At the centre of this site sat a phenylalanine in a target loop, flanked on the surface by a proline, an arginine and a glutamate. The target was an S1 RNA-binding domain-containing protein from Isosphaeraceae, and the binder was a 64-residue helical minibinder.

Target: MSAIGGSEWPFGDRLSPAKAGEWVTVRTRLGVGQTVRGRVIARRPFGVFVDIGVGFPALLEVIQFEGARQRRYNFEEYPAVGDTITARVVAFNDPNRQVALTQLNPHSYLDPSE

Starting design: MKISPKQYQIIMSLFQIGYELIENGELDPITKEIFEKVIELAEKVNDNNVKYYVDELKEILKKQ

Structure prediction before any mutation:
Amino acid sequence: MSAIGGSEWPFGDRLSPAKAGEWVTVRTRLGVGQTVRGRVIARRPFGVFVDIGVGFPALLEVIQFEGARQRRYNFEEYPAVGDTITARVVAFNDPNRQVALTQLNPHSYLDPSE
Amino acid sequence: MKISPKQYQIIMSLFQIGYELIENGELDPITKEIFEKVIELAEKVNDNNVKYYVDELKEILKKQ
Repeated sequence: MSAIGGSEWPFGDRLSPAKAGEWVTVRTRLGVGQTVRGRVIARRPFGVFVDIGVGFPALLEVIQFEGARQRRYNFEEYPAVGDTITARVVAFNDPNRQVALTQLNPHSYLDPSE
Repeated sequence: MKISPKQYQIIMSLFQIGYELIENGELDPITKEIFEKVIELAEKVNDNNVKYYVDELKEILKKQ
């Protein structure tokens, strides 16, 4: 039973062996740098989970929000559940079968020097 | 020490799981000790994003 997302989480069995082939398909359908749109489905202190229509969660970390280099966001300022956001794919988190997103250009995913 | 993209993804995944367990009231003593050791290891990482999340999780754990 996954603790992430609870009963309202549409990706409950994403880590099951049965979903492995579907994850490989996501990796072939999406590319790093691709612009995607999605609906916010959950808010967390570390960012927002987004449904981008691929059957696996996407995470826009708070440090990747537009303007995140200039200011720190309060949780109340995060996009609301139900909002549509636009972002770019920056990585695939294979162990968690999760798509990593950014709104920064250029992004500093994994090495934010400033 | 510098962190690889894979290492960052593992650390971030563990923080996501830890947050959910704490928020759902499902953090038993053994699991809590595991996350405390993950935090100890993550504190050795010289990465501003990891430091940000370590600080957040430590504050949440303190309130348990």

The structures and effects described here all came from computation, and none was measured in a lab.

That phenylalanine was the target's F46. The binder's first helix laid M12, Q16 and Y19 against it, and the third helix added Y53. Each design was built on the running best and compared with it, and substitutions always refer to binder residues.

## Design 1: L21Y

L21, in the first helix, only grazed the target's A3. Replacing it with tyrosine was predicted to diminish binding. The new ring found no stable partner, binder E20 lost its contact with target A3, and binder P5 and Y8 came away from target L110. The extra bulk may have shifted the helix while adding no useful packing.

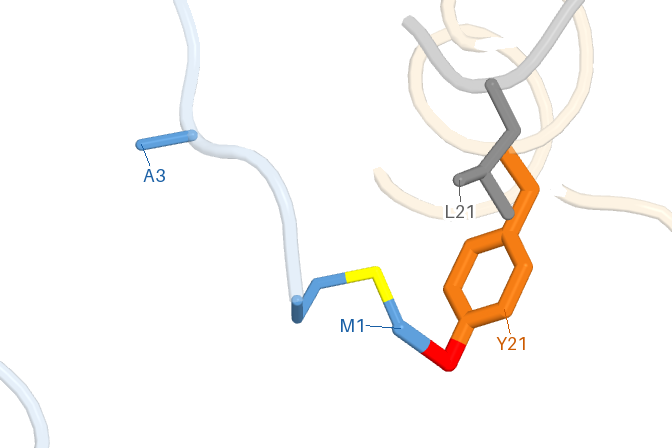
L21Y near target M1 and A3, with the old side chain in gray, the new one in orange and target residues in blue. Here and below, any dashes link polar atoms that lie close in one sampled model; the description keeps to bonds found in a majority of the models.

## Design 2: Y8F

Y8, also in the first helix, hydrogen-bonded to the target's E61 and packed against E61, Y109 and L110. With phenylalanine there, computed binding went down sharply, and no reliable complex emerged. Only a hydroxyl had been removed, which suggests that its bond to the E61 carboxylate helped anchor the binder.

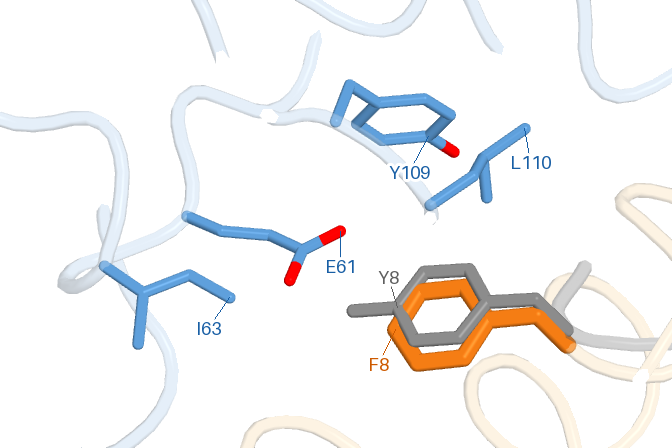
Y8F overlaid on the earlier design's pose, with target E61, I63, Y109 and L110.

## Design 3: E20M and L21R

E20 formed a salt bridge with the target's R44 and packed on A3, I4 and R44, while L21 brushed A3. This design was predicted to bind more weakly, and its placement was uncertain. Trading an acid for methionine and adding an arginine beside it probably made this patch a poorer match for R44, though the two effects could not be separated.

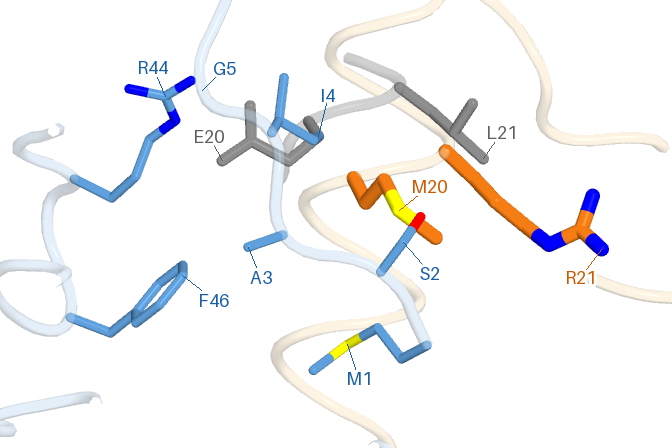
E20M and L21R with target residues including A3, I4, R44 and F46.

## Design 4: S13N and E56L

S13 in the first helix hydrogen-bonded to the target's N93, and E56 in the third made a salt bridge with its R72. The pair was predicted to boost binding and became the running best. N13 kept the N93 bond and also reached target N96, while L56 gave up the salt bridge to pack on target P45. Binder P5 lost touch with target L110. A longer amide among asparagines and a leucine against a proline ring both made chemical sense, and either could have supplied the gain.

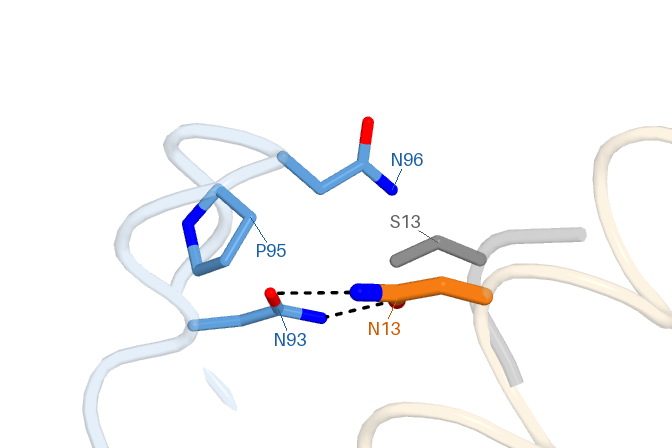
S13N with target N93, P95 and N96.

## Design 5: Q9L and Y19F

Q9 hydrogen-bonded to the backbone of the target's F92 and packed on N93. Further along the first helix, Y19 lay against target R44, P45 and F46. Together the substitutions were expected to reduce affinity greatly. F19 retained all three neighbours, but L9 could only pack on N93, and binder Y8 and Y53 lost packing on target E61 and V62 respectively. The missing backbone bond was the likelier cause, although the Y19 hydroxyl may also have mattered.

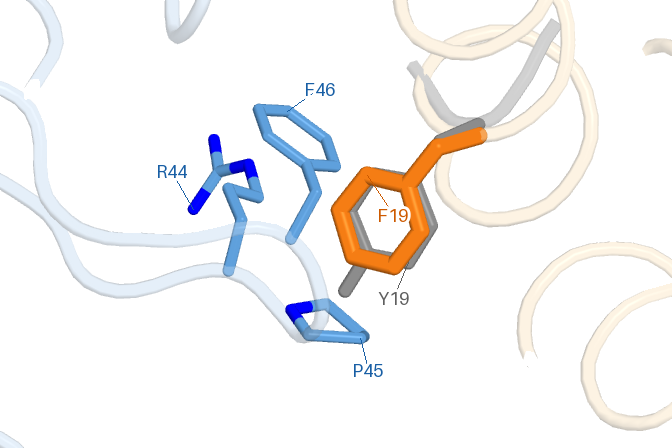
Y19F with target R44, P45 and F46.

## Design 6: L14I and Y53R

L14 had no lasting target contact, whereas Y53 packed on the target's F46, V62 and I63 and hydrogen-bonded to E61. Computed binding fell steeply. I14 stayed out of the interface, and R53 touched F46 and formed a salt bridge with E61 but left V62 and I63. Binder Y8 lost its hold on E61 and M12 lost F46, despite new packing by binder Q16 and L56. Arginine may have disrupted the arrangement around E61, while the β-branched isoleucine could have strained the first helix.

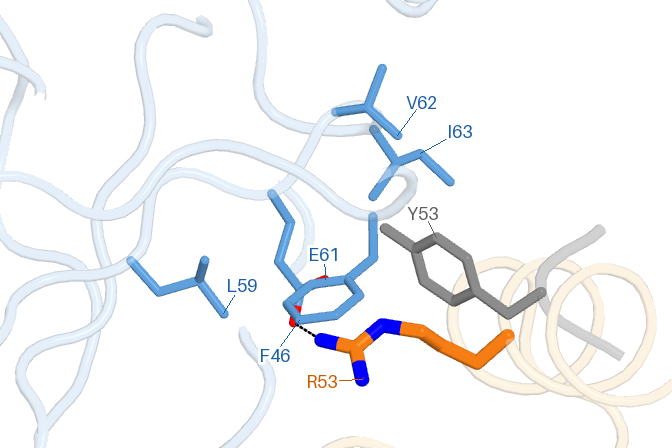
Y53R with target F46, L59, E61, V62 and I63.

## Design 7: N13T and N49W

N13 bonded to the target's N93 and packed on N96, and N49 in the third helix rested on target I63. The design was predicted to bind much more weakly. T13 kept the N93 bond but no longer reached N96, and W49 still touched only I63. Those small differences hardly explained so large a drop, though threonine's modest helix propensity or tryptophan's bulk might have contributed.

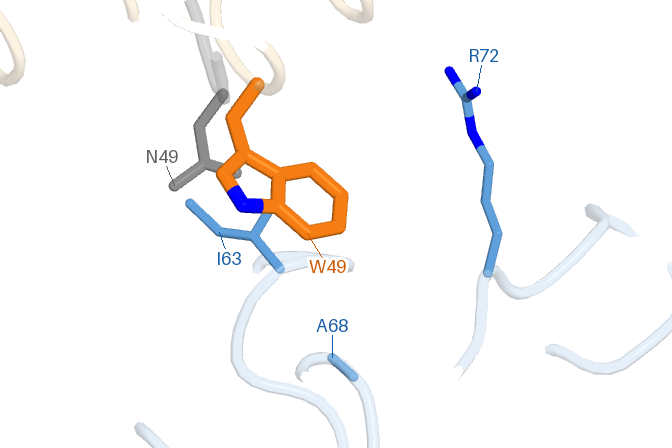
N49W with target I63, A68 and R72.

## Design 8: P5D and N49P

In the running best, P5 at the start of the first helix packed on the target's P112 and S113, and N49 touched its I63. These substitutions were expected to reduce affinity. D5 made no persistent contact, P49 stayed on I63, and binder Y53 lost target V62. Aspartate probably suited the target's acidic tail poorly, and proline may have distorted the third helix.

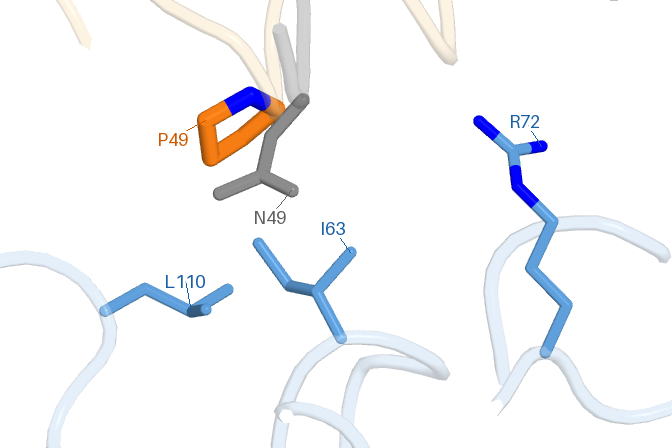
N49P with target I63, R72 and L110.

## Design 9: M12P and Y19F

M12 packed on the target's F46 and E61, and Y19 covered its R44, P45 and F46. Computed binding went down a long way, leaving no dependable binding mode. Proline lacks the backbone NH needed in mid-helix, so it probably damaged the main binding helix as well as removing the methionine's packing. Any separate effect of Y19F was hidden.

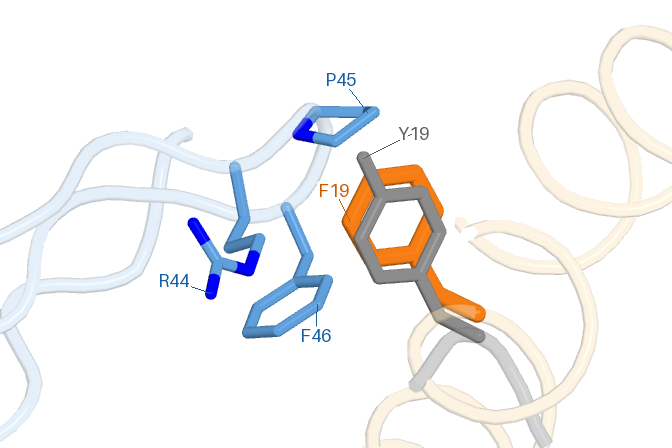
Y19F beside target R44, P45 and F46.

## Design 10: Y19I and N49I

Y19 spanned the target's R44, P45 and F46, while N49 met its I63. With isoleucine at both positions, the binder was predicted to bind more weakly. I49 kept I63, but I19 reached only P45 and F46. Binder Q16 also lost its bond to target Q98, and Y53 lost target V62. A short, branched side chain seemed unable to cover the arginine as the ring had, though N49I may have shared the cost.

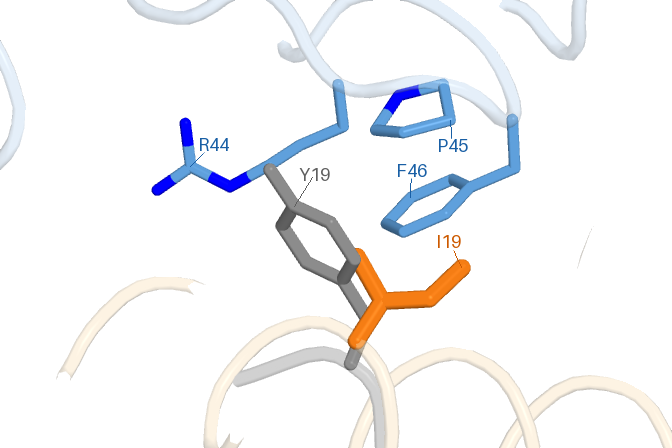
Y19I with target R44, P45 and F46.

## Design 11: Q16W and N24W

Q16 packed on the target's F46 and hydrogen-bonded to N96 and Q98. N24, later in the same helix, lightly touched target S2 and A3. The two tryptophans were predicted to diminish binding severely, and the binder could not be placed with confidence. Position 16 was the more plausible source, since an indole is far bulkier than glutamine and cannot reproduce its paired donor and acceptor.

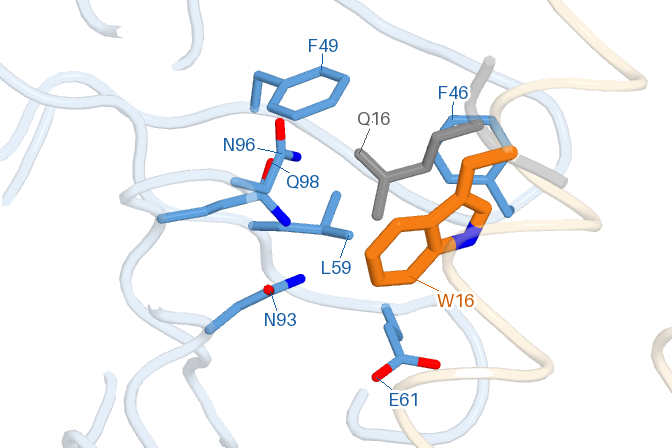
Q16W with target residues including F46, N96 and Q98.

## Design 12: P5V

P5 lay against P112 and S113 in the target's tail. With valine in its place, computed binding went up, and this became the running best. V5 packed on target Y109 and L110 instead. Binder Y8 and Q9 also gained packing on Y109, and Q9 hydrogen-bonded to it. The gain belonged to this one substitution, probably because a small hydrophobic side chain settled the start of the helix against those two larger residues.

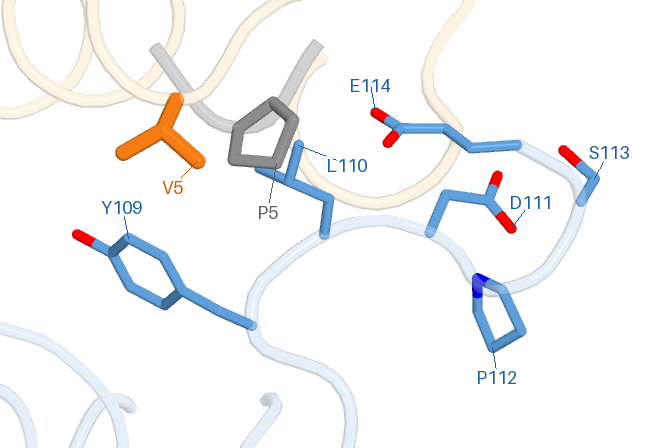
P5V with the target's tail from Y109 to E114.

## Design 13: N13I and E20F

N13 now hydrogen-bonded to both N93 and N96 of the target, while E20 touched its I4 and paired with R44. The substitutions were expected to reduce affinity substantially. I13 packed on target N93, P95 and N96 without hydrogen bonds, and F20 found no steady partner. Binder E23 took over the salt bridge to R44, while Q9 lost target Y109. Extra packing and a substitute bridge apparently could not repay the polar contacts removed.

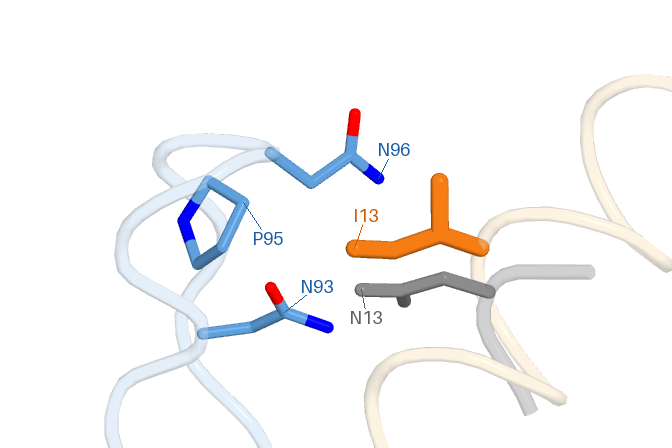
N13I with target N93, P95 and N96.

## Design 14: E20D and Y53R

E20 touched the target's I4 and bridged to R44, and Y53 bonded to its E61 while packing on F46, E61, V62 and I63. This design was predicted to bind far more weakly and gave no trustworthy pose. Aspartate kept the charge but may have been too short for R44. Y53R had already appeared in one large predicted loss, which cast suspicion on it without isolating it.

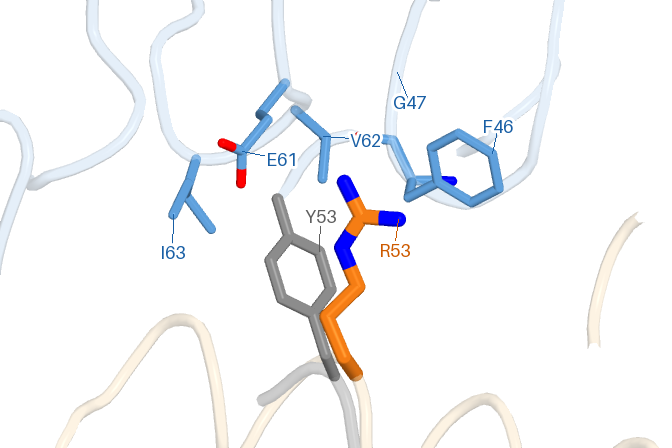
Y53R overlaid on the earlier design's pose, with target F46, G47, E61, V62 and I63.

## Design 15: Y19L and E20Y

These neighbours both contacted the target's R44, with Y19 also on P45 and F46 and E20 on I4. Computed binding dropped heavily, and the binder's position was unresolved. Removing the ring at 19 and the charge at 20 probably deprived R44 of both partners at once.

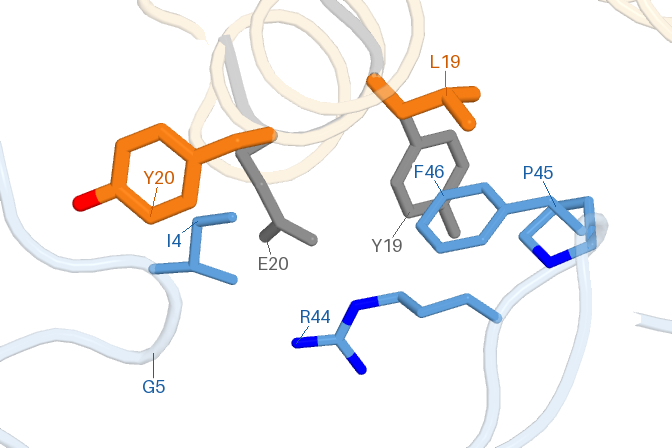
Y19L and E20Y overlaid on the earlier design's pose, with target I4, G5, R44, P45 and F46.

## Design 16: I3L and N24K

I3, in the loop before the first helix, packed on the target's L110, while N24 had no steady contact at this stage. The pair was expected to enhance affinity and was carried forward as the running best. L3 only skimmed L110, and K24 just reached target A3. Binder D47 no longer sat close to target D111, which may have eased repulsion between the acids. That also happened in design 13, however, and the contacts did not clearly explain the gain.

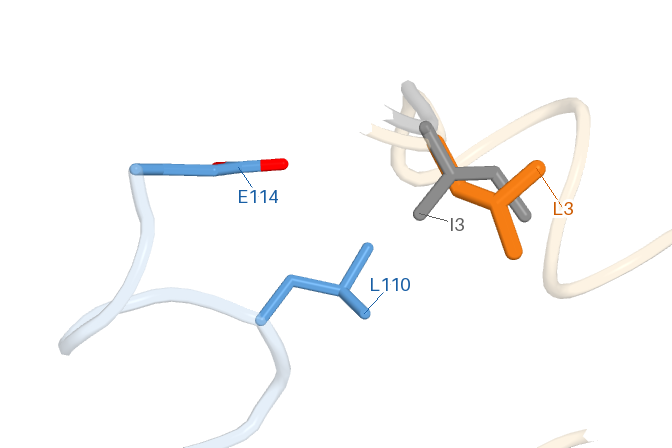
I3L with target L110 and E114.

## Design 17: Y19F and Y53I

Y19 lay over the target's R44, P45 and F46, and Y53 packed on its F46, E61, V62 and I63 with a hydrogen bond to E61. Replacing both was predicted to diminish binding greatly, and no convincing complex formed. Isoleucine offered neither the broad ring nor the hydroxyl of Y53, a likely cause. Still, every design containing Y19F had fared much worse, always alongside another substitution, so it could not be assumed harmless.

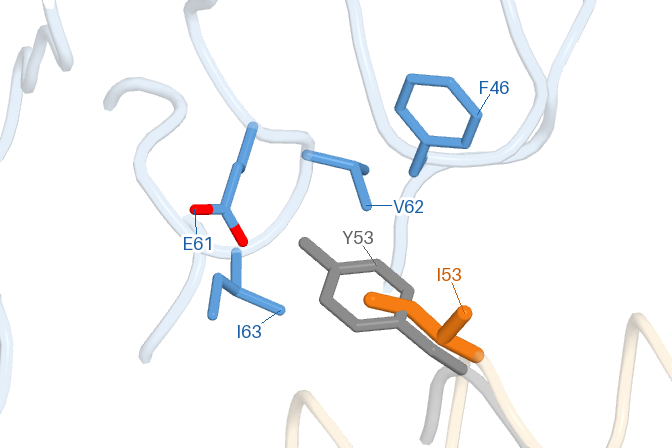
Y53I overlaid on the earlier design's pose, with target F46, E61, V62 and I63.

## What the predictions favored

The best overall was design 16, carrying I3L, P5V, S13N, N24K and E56L. It had a confidently modelled interface and was predicted to bind far more tightly than the start.

Final design: MKLSVKQYQIIMNLFQIGYELIEKGELDPITKEIFEKVIELAEKVNDNNVKYYVDLLKEILKKQ

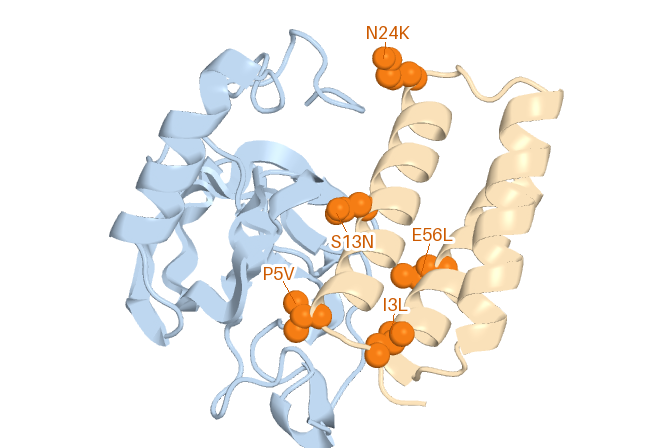
The final complex, with the target in pale blue, the binder in pale orange and side chains that differ from the start as orange spheres.

The predictions favored surrounding the target's F46 with binder M12, Q16, Y19 and Y53, and offering its E61 two tyrosine hydroxyls, from Y8 and Y53. Single substitutions gave the clearest evidence, supporting tyrosine at 8, valine at 5 against target Y109 and L110, and leucine over tyrosine at 21.

The remaining preferences were inferred from paired substitutions. The target's polar patch suited amides, with binder Q9 bonding to the F92 backbone, N13 to N93 and N96, and Q16 to N96 and Q98. Target R44 was best served by tyrosine at 19 and glutamate at 20. Leucine at 56 fitted against target P45, and the original salt bridge to R72 appeared dispensable.

The predictions argued against replacing those polar partners with hydrophobic side chains, swapping Y53 for arginine or isoleucine, putting proline in mid-helix, and adding bulky aromatics at 16, 21, 24 or 49.